Biochemist: The target is the ribonuclease VapC: MIVLDTSALLDFLIGRPQKPRLLSRIAEDADLHAPHLIDVEALHALGRLVRTGVVSPERAAEARADAGSLTITRYPLGAMADRVWALRDNLSAYGASFVALAEALAAPLVTCDRRLARVSRHYVDVEAF

The starting nanobody, numbered sequentially like the target, is: QVQLQESGGGLVQPGGSLRLSCIASGRTDGIFIMGWFRQVPGKERTFVSGIRWKGGDIYYVNSVKGRFTISRDRAKNTVYLQMNSLKPEDTAVYYCAAFDLRGGLLYWGQGTQVTVSS

This is the structural model for those sequences.
Amino acid sequence: MIVLDTSALLDFLIGRPQKPRLLSRIAEDADLHAPHLIDVEALHALGRLVRTGVVSPERAAEARADAGSLTITRYPLGAMADRVWALRDNLSAYGASFVALAEALAAPLVTCDRRLARVSRHYVDVEAF
Amino acid sequence: QVQLQESGGGLVQPGGSLRLSCIASGRTDGIFIMGWFRQVPGKERTFVSGIRWKGGDIYYVNSVKGRFTISRDRAKNTVYLQMNSLKPEDTAVYYCAAFDLRGGLLYWGQGTQVTVSS
């Protein structure tokens, strides 16, 4: 059981930069968990990558289809809102949502975001890639 | 679900070449990445090379860049690893792997031995 954040999801789906250890880690644990927020963040980040020419529209469409095929258990924010609010001095609401879920599930947070990893390891087990 | 059959391993001299093949069968419609890992006795399997099935993006570990070439034939559900300029440190059991986006996520072949020895 792992909590997957948006940075790890996109690096896994797009594969740039190459992260073979992330690929192996996700493959070893098919029990993926995330807040529903991950879907909004993924769309926002993909849109930005297309607008800036980093990712083609075709590659982004493939990544969206792959995200839809990937089995992830999703959780509503409302169950975590009090904890997200409590974390506001150290984490954005976005980052705090992933940390709060990882706390609630007693599961490691898998991320490719170094800033999130640095702060989050004060609260949960973090596997940074 | 997905079955992988490797071939092409063997014994070669340093500087020699081998071509590994891996055929996927079964429920192959969810395959996202295919590739190769290798294992030296007493150590964990380590990534060698991978290829995204639809987009064709290719990944190599640094120690094989410029020497190994991965390719695929989607019509045959086959991935290849052309291994050139082989070194004694390339000696390992090479495993084909398929990453599936649905449950089960990673499938393995039986392994094929590659031995590079003078």

Structural biologist: All the structures and binding effects here are computed predictions, not measurements.

Biochemist: The first round makes F99L and L105I in the binder. F99 rests against target F12 and I26, while L105 grazes target A30. What would you expect this to do to binding, if anything?

Structural biologist: Probably nothing, so the starting sequence remains the working design. L99 keeps F12 but loses I26, and I105 still grazes A30. The I26 contact seems dispensable.

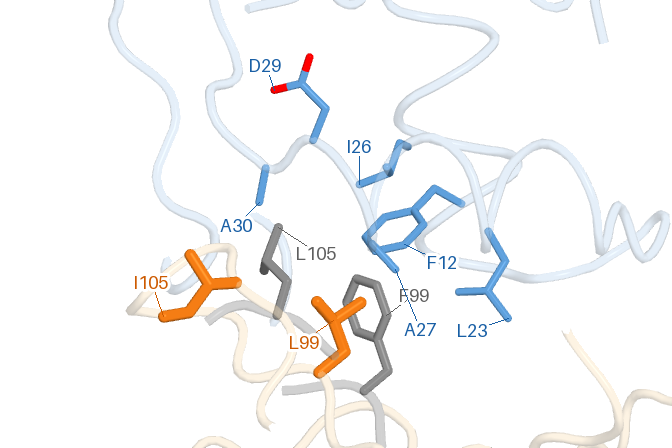
F99L and L105I near target F12, I26 and A30, with old side chains gray, new ones orange and target residues blue. Here and below, any dashes link polar atoms that lie close in one sampled model; some don't hold up in repeat predictions, and the text doesn't count them.

Biochemist: Next come D57E and L101V. D57 forms salt bridges with target R16 and R59, and L101 lies against target D66, S69 and L70. Could these weaken the interaction?

Structural biologist: Unlikely; it should stay similar, and neither is kept. E57 retains both bridges, and V101 keeps its neighbors and adds a backbone hydrogen bond with target L70. Contacts shift elsewhere, but preserving charge and hydrophobicity probably explains the tolerance.

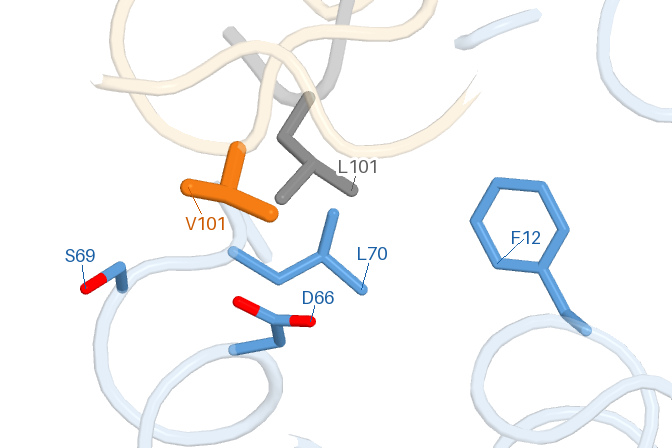
L101V beside target D66, S69 and L70.

Biochemist: Is I58L with G104S an upgrade? The I58 backbone hydrogen-bonds to target Q18, and G104 has no stable partner.

Structural biologist: Yes, a predicted upgrade, and both enter the working design. L58 keeps its bond, while S104 meets target A30 and hydrogen-bonds to the target T71 backbone. Binder G103 also bonds to T71, and binder L106 reaches target E28. Serine's small hydroxyl may anchor CDR3, though the pair shares the credit.

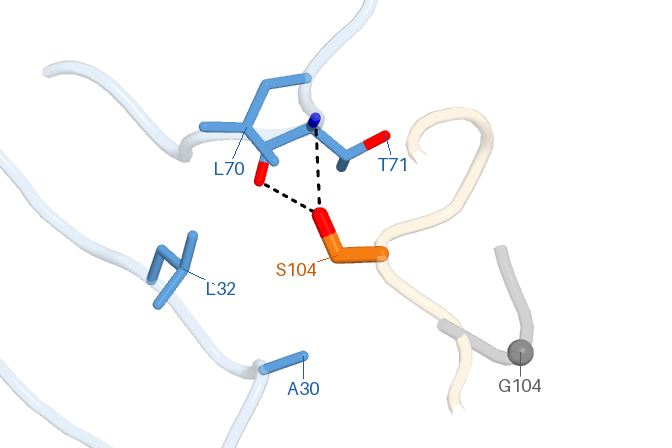
G104S near target A30 and T71, with the old binder laid onto the new pose.

Biochemist: Now R52Y and S104D. R52 hydrogen-bonds to the target L13 backbone and pairs with target D66, close to the like-charged target R59. S104 holds target A30 and T71. What do you expect?

Structural biologist: Probably much weaker binding, so both are dropped. No reliable binding arrangement emerges, leaving no new contacts to read. A rigid ring at 52 or a charge at 104 may fit poorly.

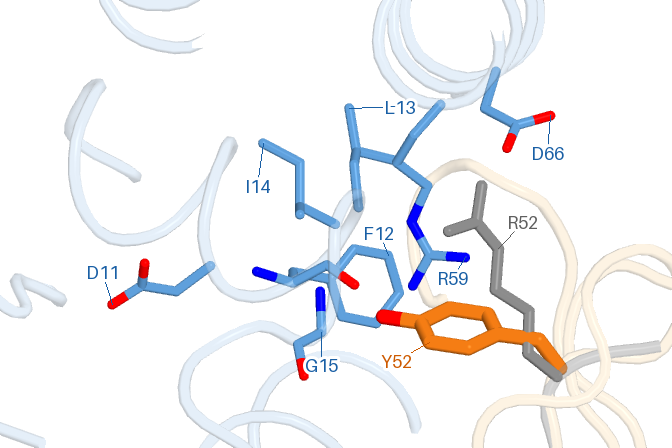
R52Y near target L13, R59 and D66, with the variant laid onto the earlier design's pose.

Biochemist: Could L101F with S104Y weaken the interaction? L101 touches target D66, S69 and L70 and shares a backbone hydrogen bond with target T71. S104 sits against target A30 and bonds to T71.

Structural biologist: Yes, it likely weakens it greatly, and the working design stands. The binder cannot be placed with confidence. Two aromatic rings may crowd a loop that runs close to the target's backbone.

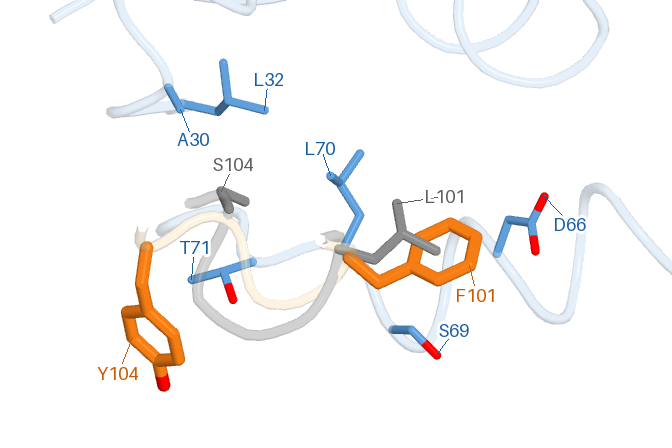
L101F and S104Y near target A30, D66, L70 and T71.

Biochemist: In CDR2, D57 pairs with target R59, and Y59 lies across target G15, Q18 and L23. Is D57N with Y59S an upgrade?

Structural biologist: No, a large predicted downgrade, with no dependable pose, and it is discarded. Asparagine removes a charge and serine a broad packing surface; either loss could matter.

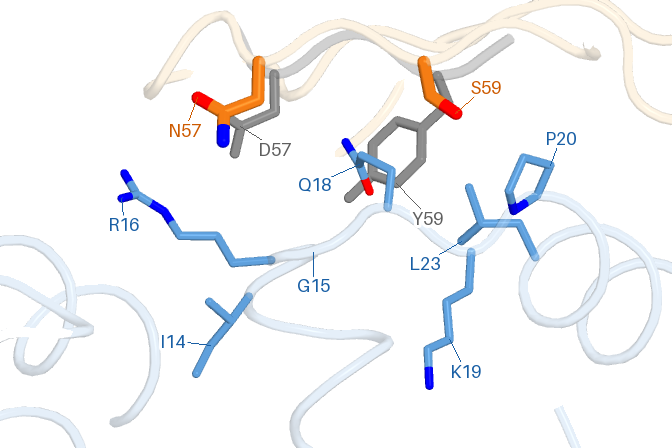
Y59S and D57N near target G15, R16, Q18 and L23.

Biochemist: What would G55R with Y59K do to binding? G55 only brushes target R59 and E62, while Y59 covers target G15, Q18 and L23.

Structural biologist: Probably weaken it sharply, so neither carries forward. The docking is uncertain. A flexible, charged lysine may replace tyrosine's flat ring poorly, although this round cannot separate the two substitutions.

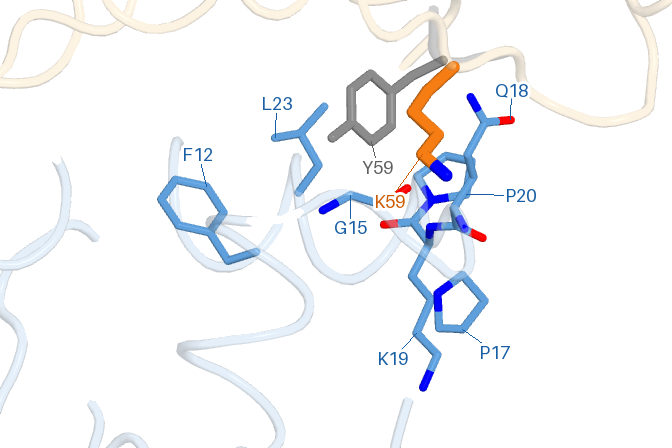
Y59K near target G15, Q18 and L23, with the variant laid onto the earlier design's pose.

Biochemist: Take F32Y, D57R and L101F. F32 contacts target F12, L13 and D66; D57 bridges to target R59; L101 engages target D66 and S69 through T71. Could these weaken the interaction?

Structural biologist: Yes, likely by a lot, and all are rejected. Without a trustworthy pose the cause is open: a hydroxyl in a hydrophobic patch, arginine facing arginine, or excess bulk at 101.

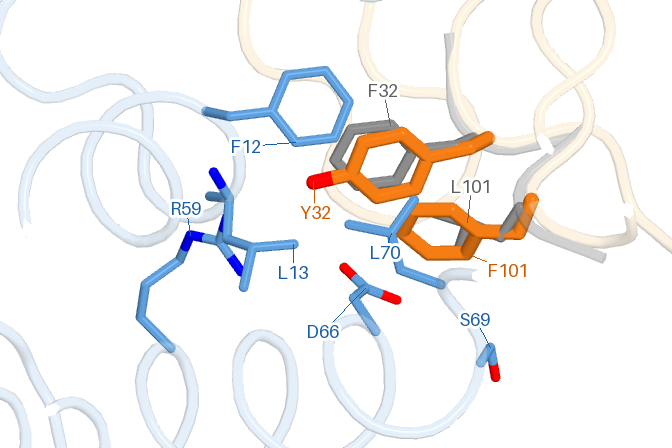
L101F and F32Y among target F12, L13, D66 and L70.

Biochemist: Is I33V with K54R an upgrade? I33, in CDR1, touches target L23, and K54, in CDR2, makes no lasting contact.

Structural biologist: Yes, a modelled upgrade, and both join the working design. V33 still touches L23, and R54 forms a salt bridge with target D66. Binder R52 gains a hydrogen bond to the target I14 backbone, and binder Y59 adds target K19 and P20. Arginine's longer reach plausibly helps, though the smaller valine may also let the loops settle.

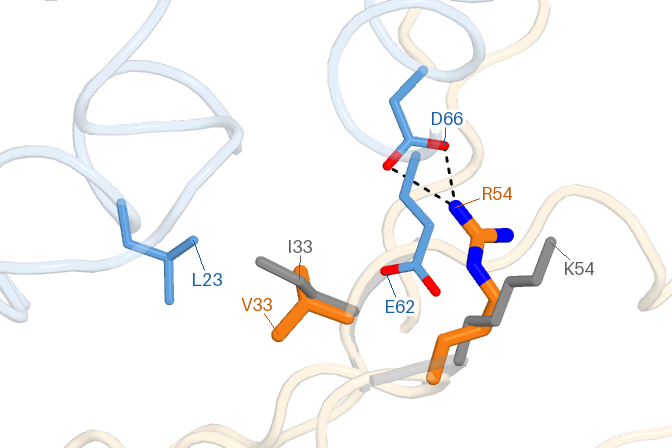
I33V and K54R with target L23, E62 and D66.

Biochemist: Next are R54G, D57M and G103Y. R54 and D57 pair with target D66 and R59 respectively, and the G103 backbone bonds to target T71. What should happen to binding?

Structural biologist: It probably weakens severely, so the working design is unchanged. Both salt bridges vanish, with G54 making no stable contact and M57 resting on target G15 and Q18. Y103 merely skims T71, which bonds to the binder's R102 backbone instead. The combined losses apparently outweigh the replacements.

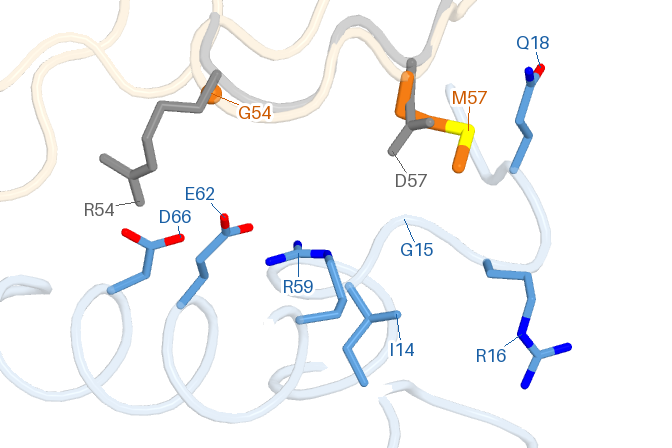
D57M and R54G near target G15, Q18, R59 and D66.

Biochemist: Could G55R with L105I weaken the interaction? Neither old residue now contacts the target consistently.

Structural biologist: Unlikely; it should strengthen it, and both are kept. R55 forms a salt bridge with target E62 and lies against target R59 despite their like charges. I105 has no steady partner, so the bridge is the likelier explanation. That also casts suspicion on Y59K in the earlier pairing with G55R.

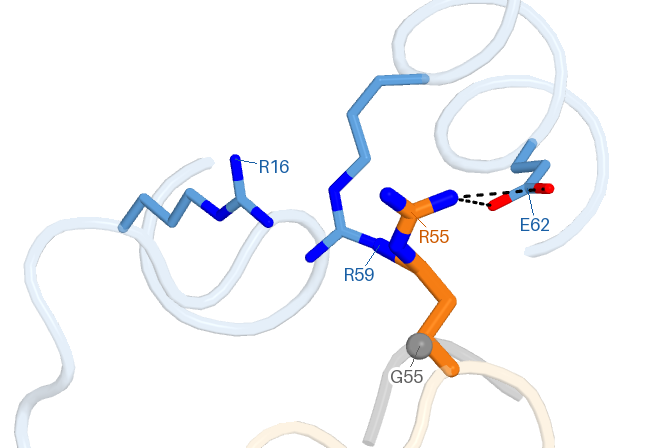
G55R beside target R16, R59 and E62.

Biochemist: Is the set D57N, F99S and S104R an upgrade? D57 pairs with target R59, F99 nestles among target F12, A27, A30 and L70, and S104 holds target A30 and T71.

Structural biologist: No, a steep computed downgrade, and it is set aside. No convincing complex forms in the prediction. Serine may leave the hydrophobic patch unfilled, arginine may crowd position 104, and the lost charge at 57 could contribute.

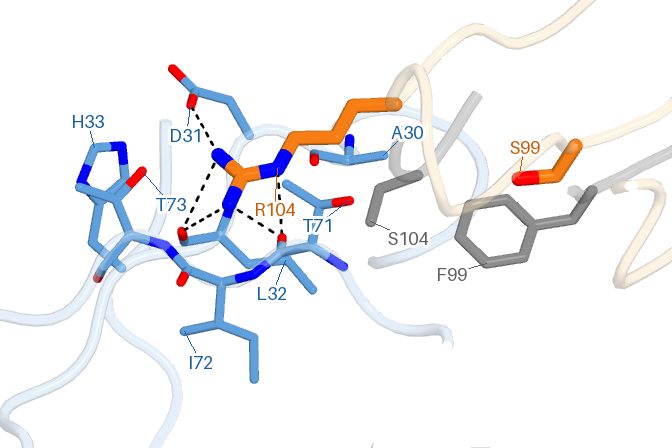
S104R and F99S near target A30, L32 and T71.

Biochemist: What would you expect from M34I, R55Y and D57I? M34 has no regular target partner, R55 engages target R59 and E62, and D57 bridges to that same R59.

Structural biologist: Probably no real change, so none is adopted. I34 makes no steady contact, Y55 lies against R59 and E62 and hydrogen-bonds to E62, and I57 meets target Q18. Binder R52 and L58 lose their hydrogen bonds to target I14 and Q18. New packing may offset the losses, suggesting that neither salt bridge is indispensable.

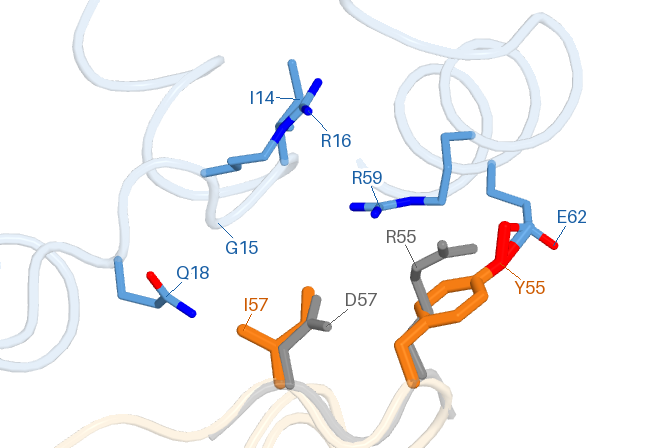
R55Y and D57I near target Q18, R59 and E62.

Biochemist: Could M34I, R52T and D100V weaken the interaction? R52 hydrogen-bonds to the backbone of target L13 and I14, close to target R59. M34 and D100 lack stable target contacts.

Structural biologist: Unlikely; they should strengthen it, and all three enter the working design. None of the new residues touches the target steadily, so contacts don't explain the gain. Relieving repulsion from target R59 is one possibility.

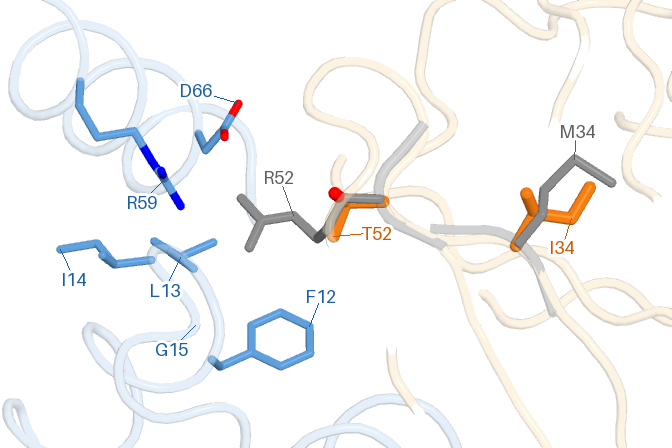
R52T and M34I with target L13, I14 and R59.

Biochemist: Is L58T with Y59R an upgrade? L58 just grazes target Q18, while Y59 spreads over target Q18, K19, P20 and L23.

Structural biologist: No, a major predicted downgrade with no reliable pose, and neither is kept. Every replacement of binder Y59 has fared badly, which suggests its ring matters, though it never changes alone.

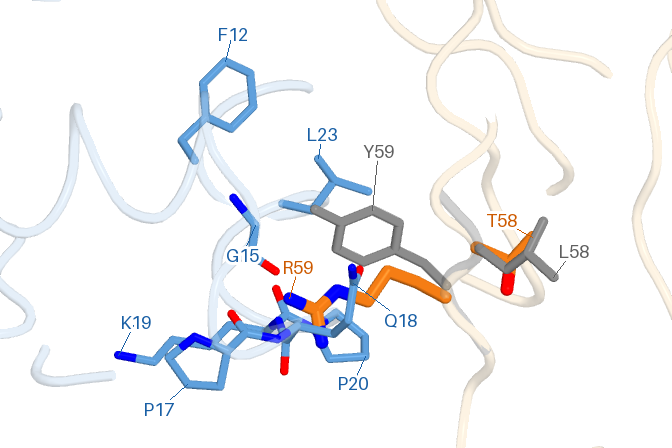
Y59R and L58T near target Q18, K19, P20 and L23, with the variant laid onto the earlier design's pose.

Biochemist: Which design is best overall?

Structural biologist: The one carrying I33V, M34I, R52T, K54R, G55R, I58L, D100V, G104S and L105I. It has a confidently modelled interface and is predicted to be far better than the start: QVQLQESGGGLVQPGGSLRLSCIASGRTDGIFVIGWFRQVPGKERTFVSGITWRRGDLYYVNSVKGRFTISRDRAKNTVYLQMNSLKPEDTAVYYCAAFVLRGSILYWGQGTQVTVSS

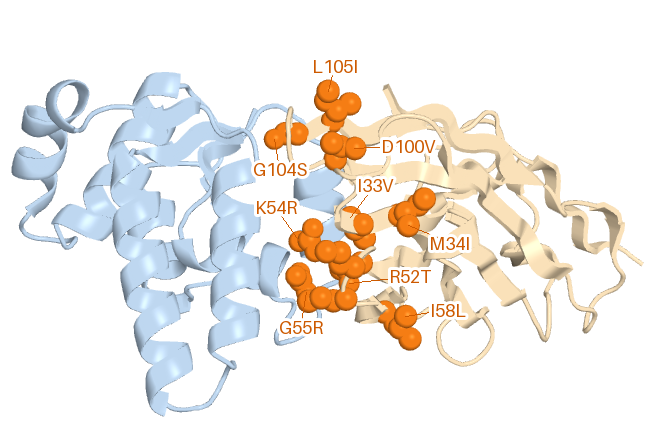
The whole final complex, with the target pale blue, the binder pale orange and side chains that differ from the start as orange spheres.

Biochemist: What does this target want from a binder?

Structural biologist: The predictions favor hydrophobic cover for its helices: binder F32 on target F12 and L13, binder V33, F47 and Y59 around target L23, and binder F99 on target F12, A27 and L70. In CDR2 they favor complementary charges, with binder R54, R55 and D57 facing target D66, E62 and R59 respectively, although tyrosine at 55 with isoleucine at 57 looks comparable. In CDR3 they favor leucine or valine at 101, with the small G103 and S104 hydrogen-bonding to target T71.

They disfavor losing the ring at binder position 59, putting serine at 99, adding aromatic bulk at 101 or 103, and placing a large or charged residue at 104. Each of those cautions is inferred from substitutions made in combination.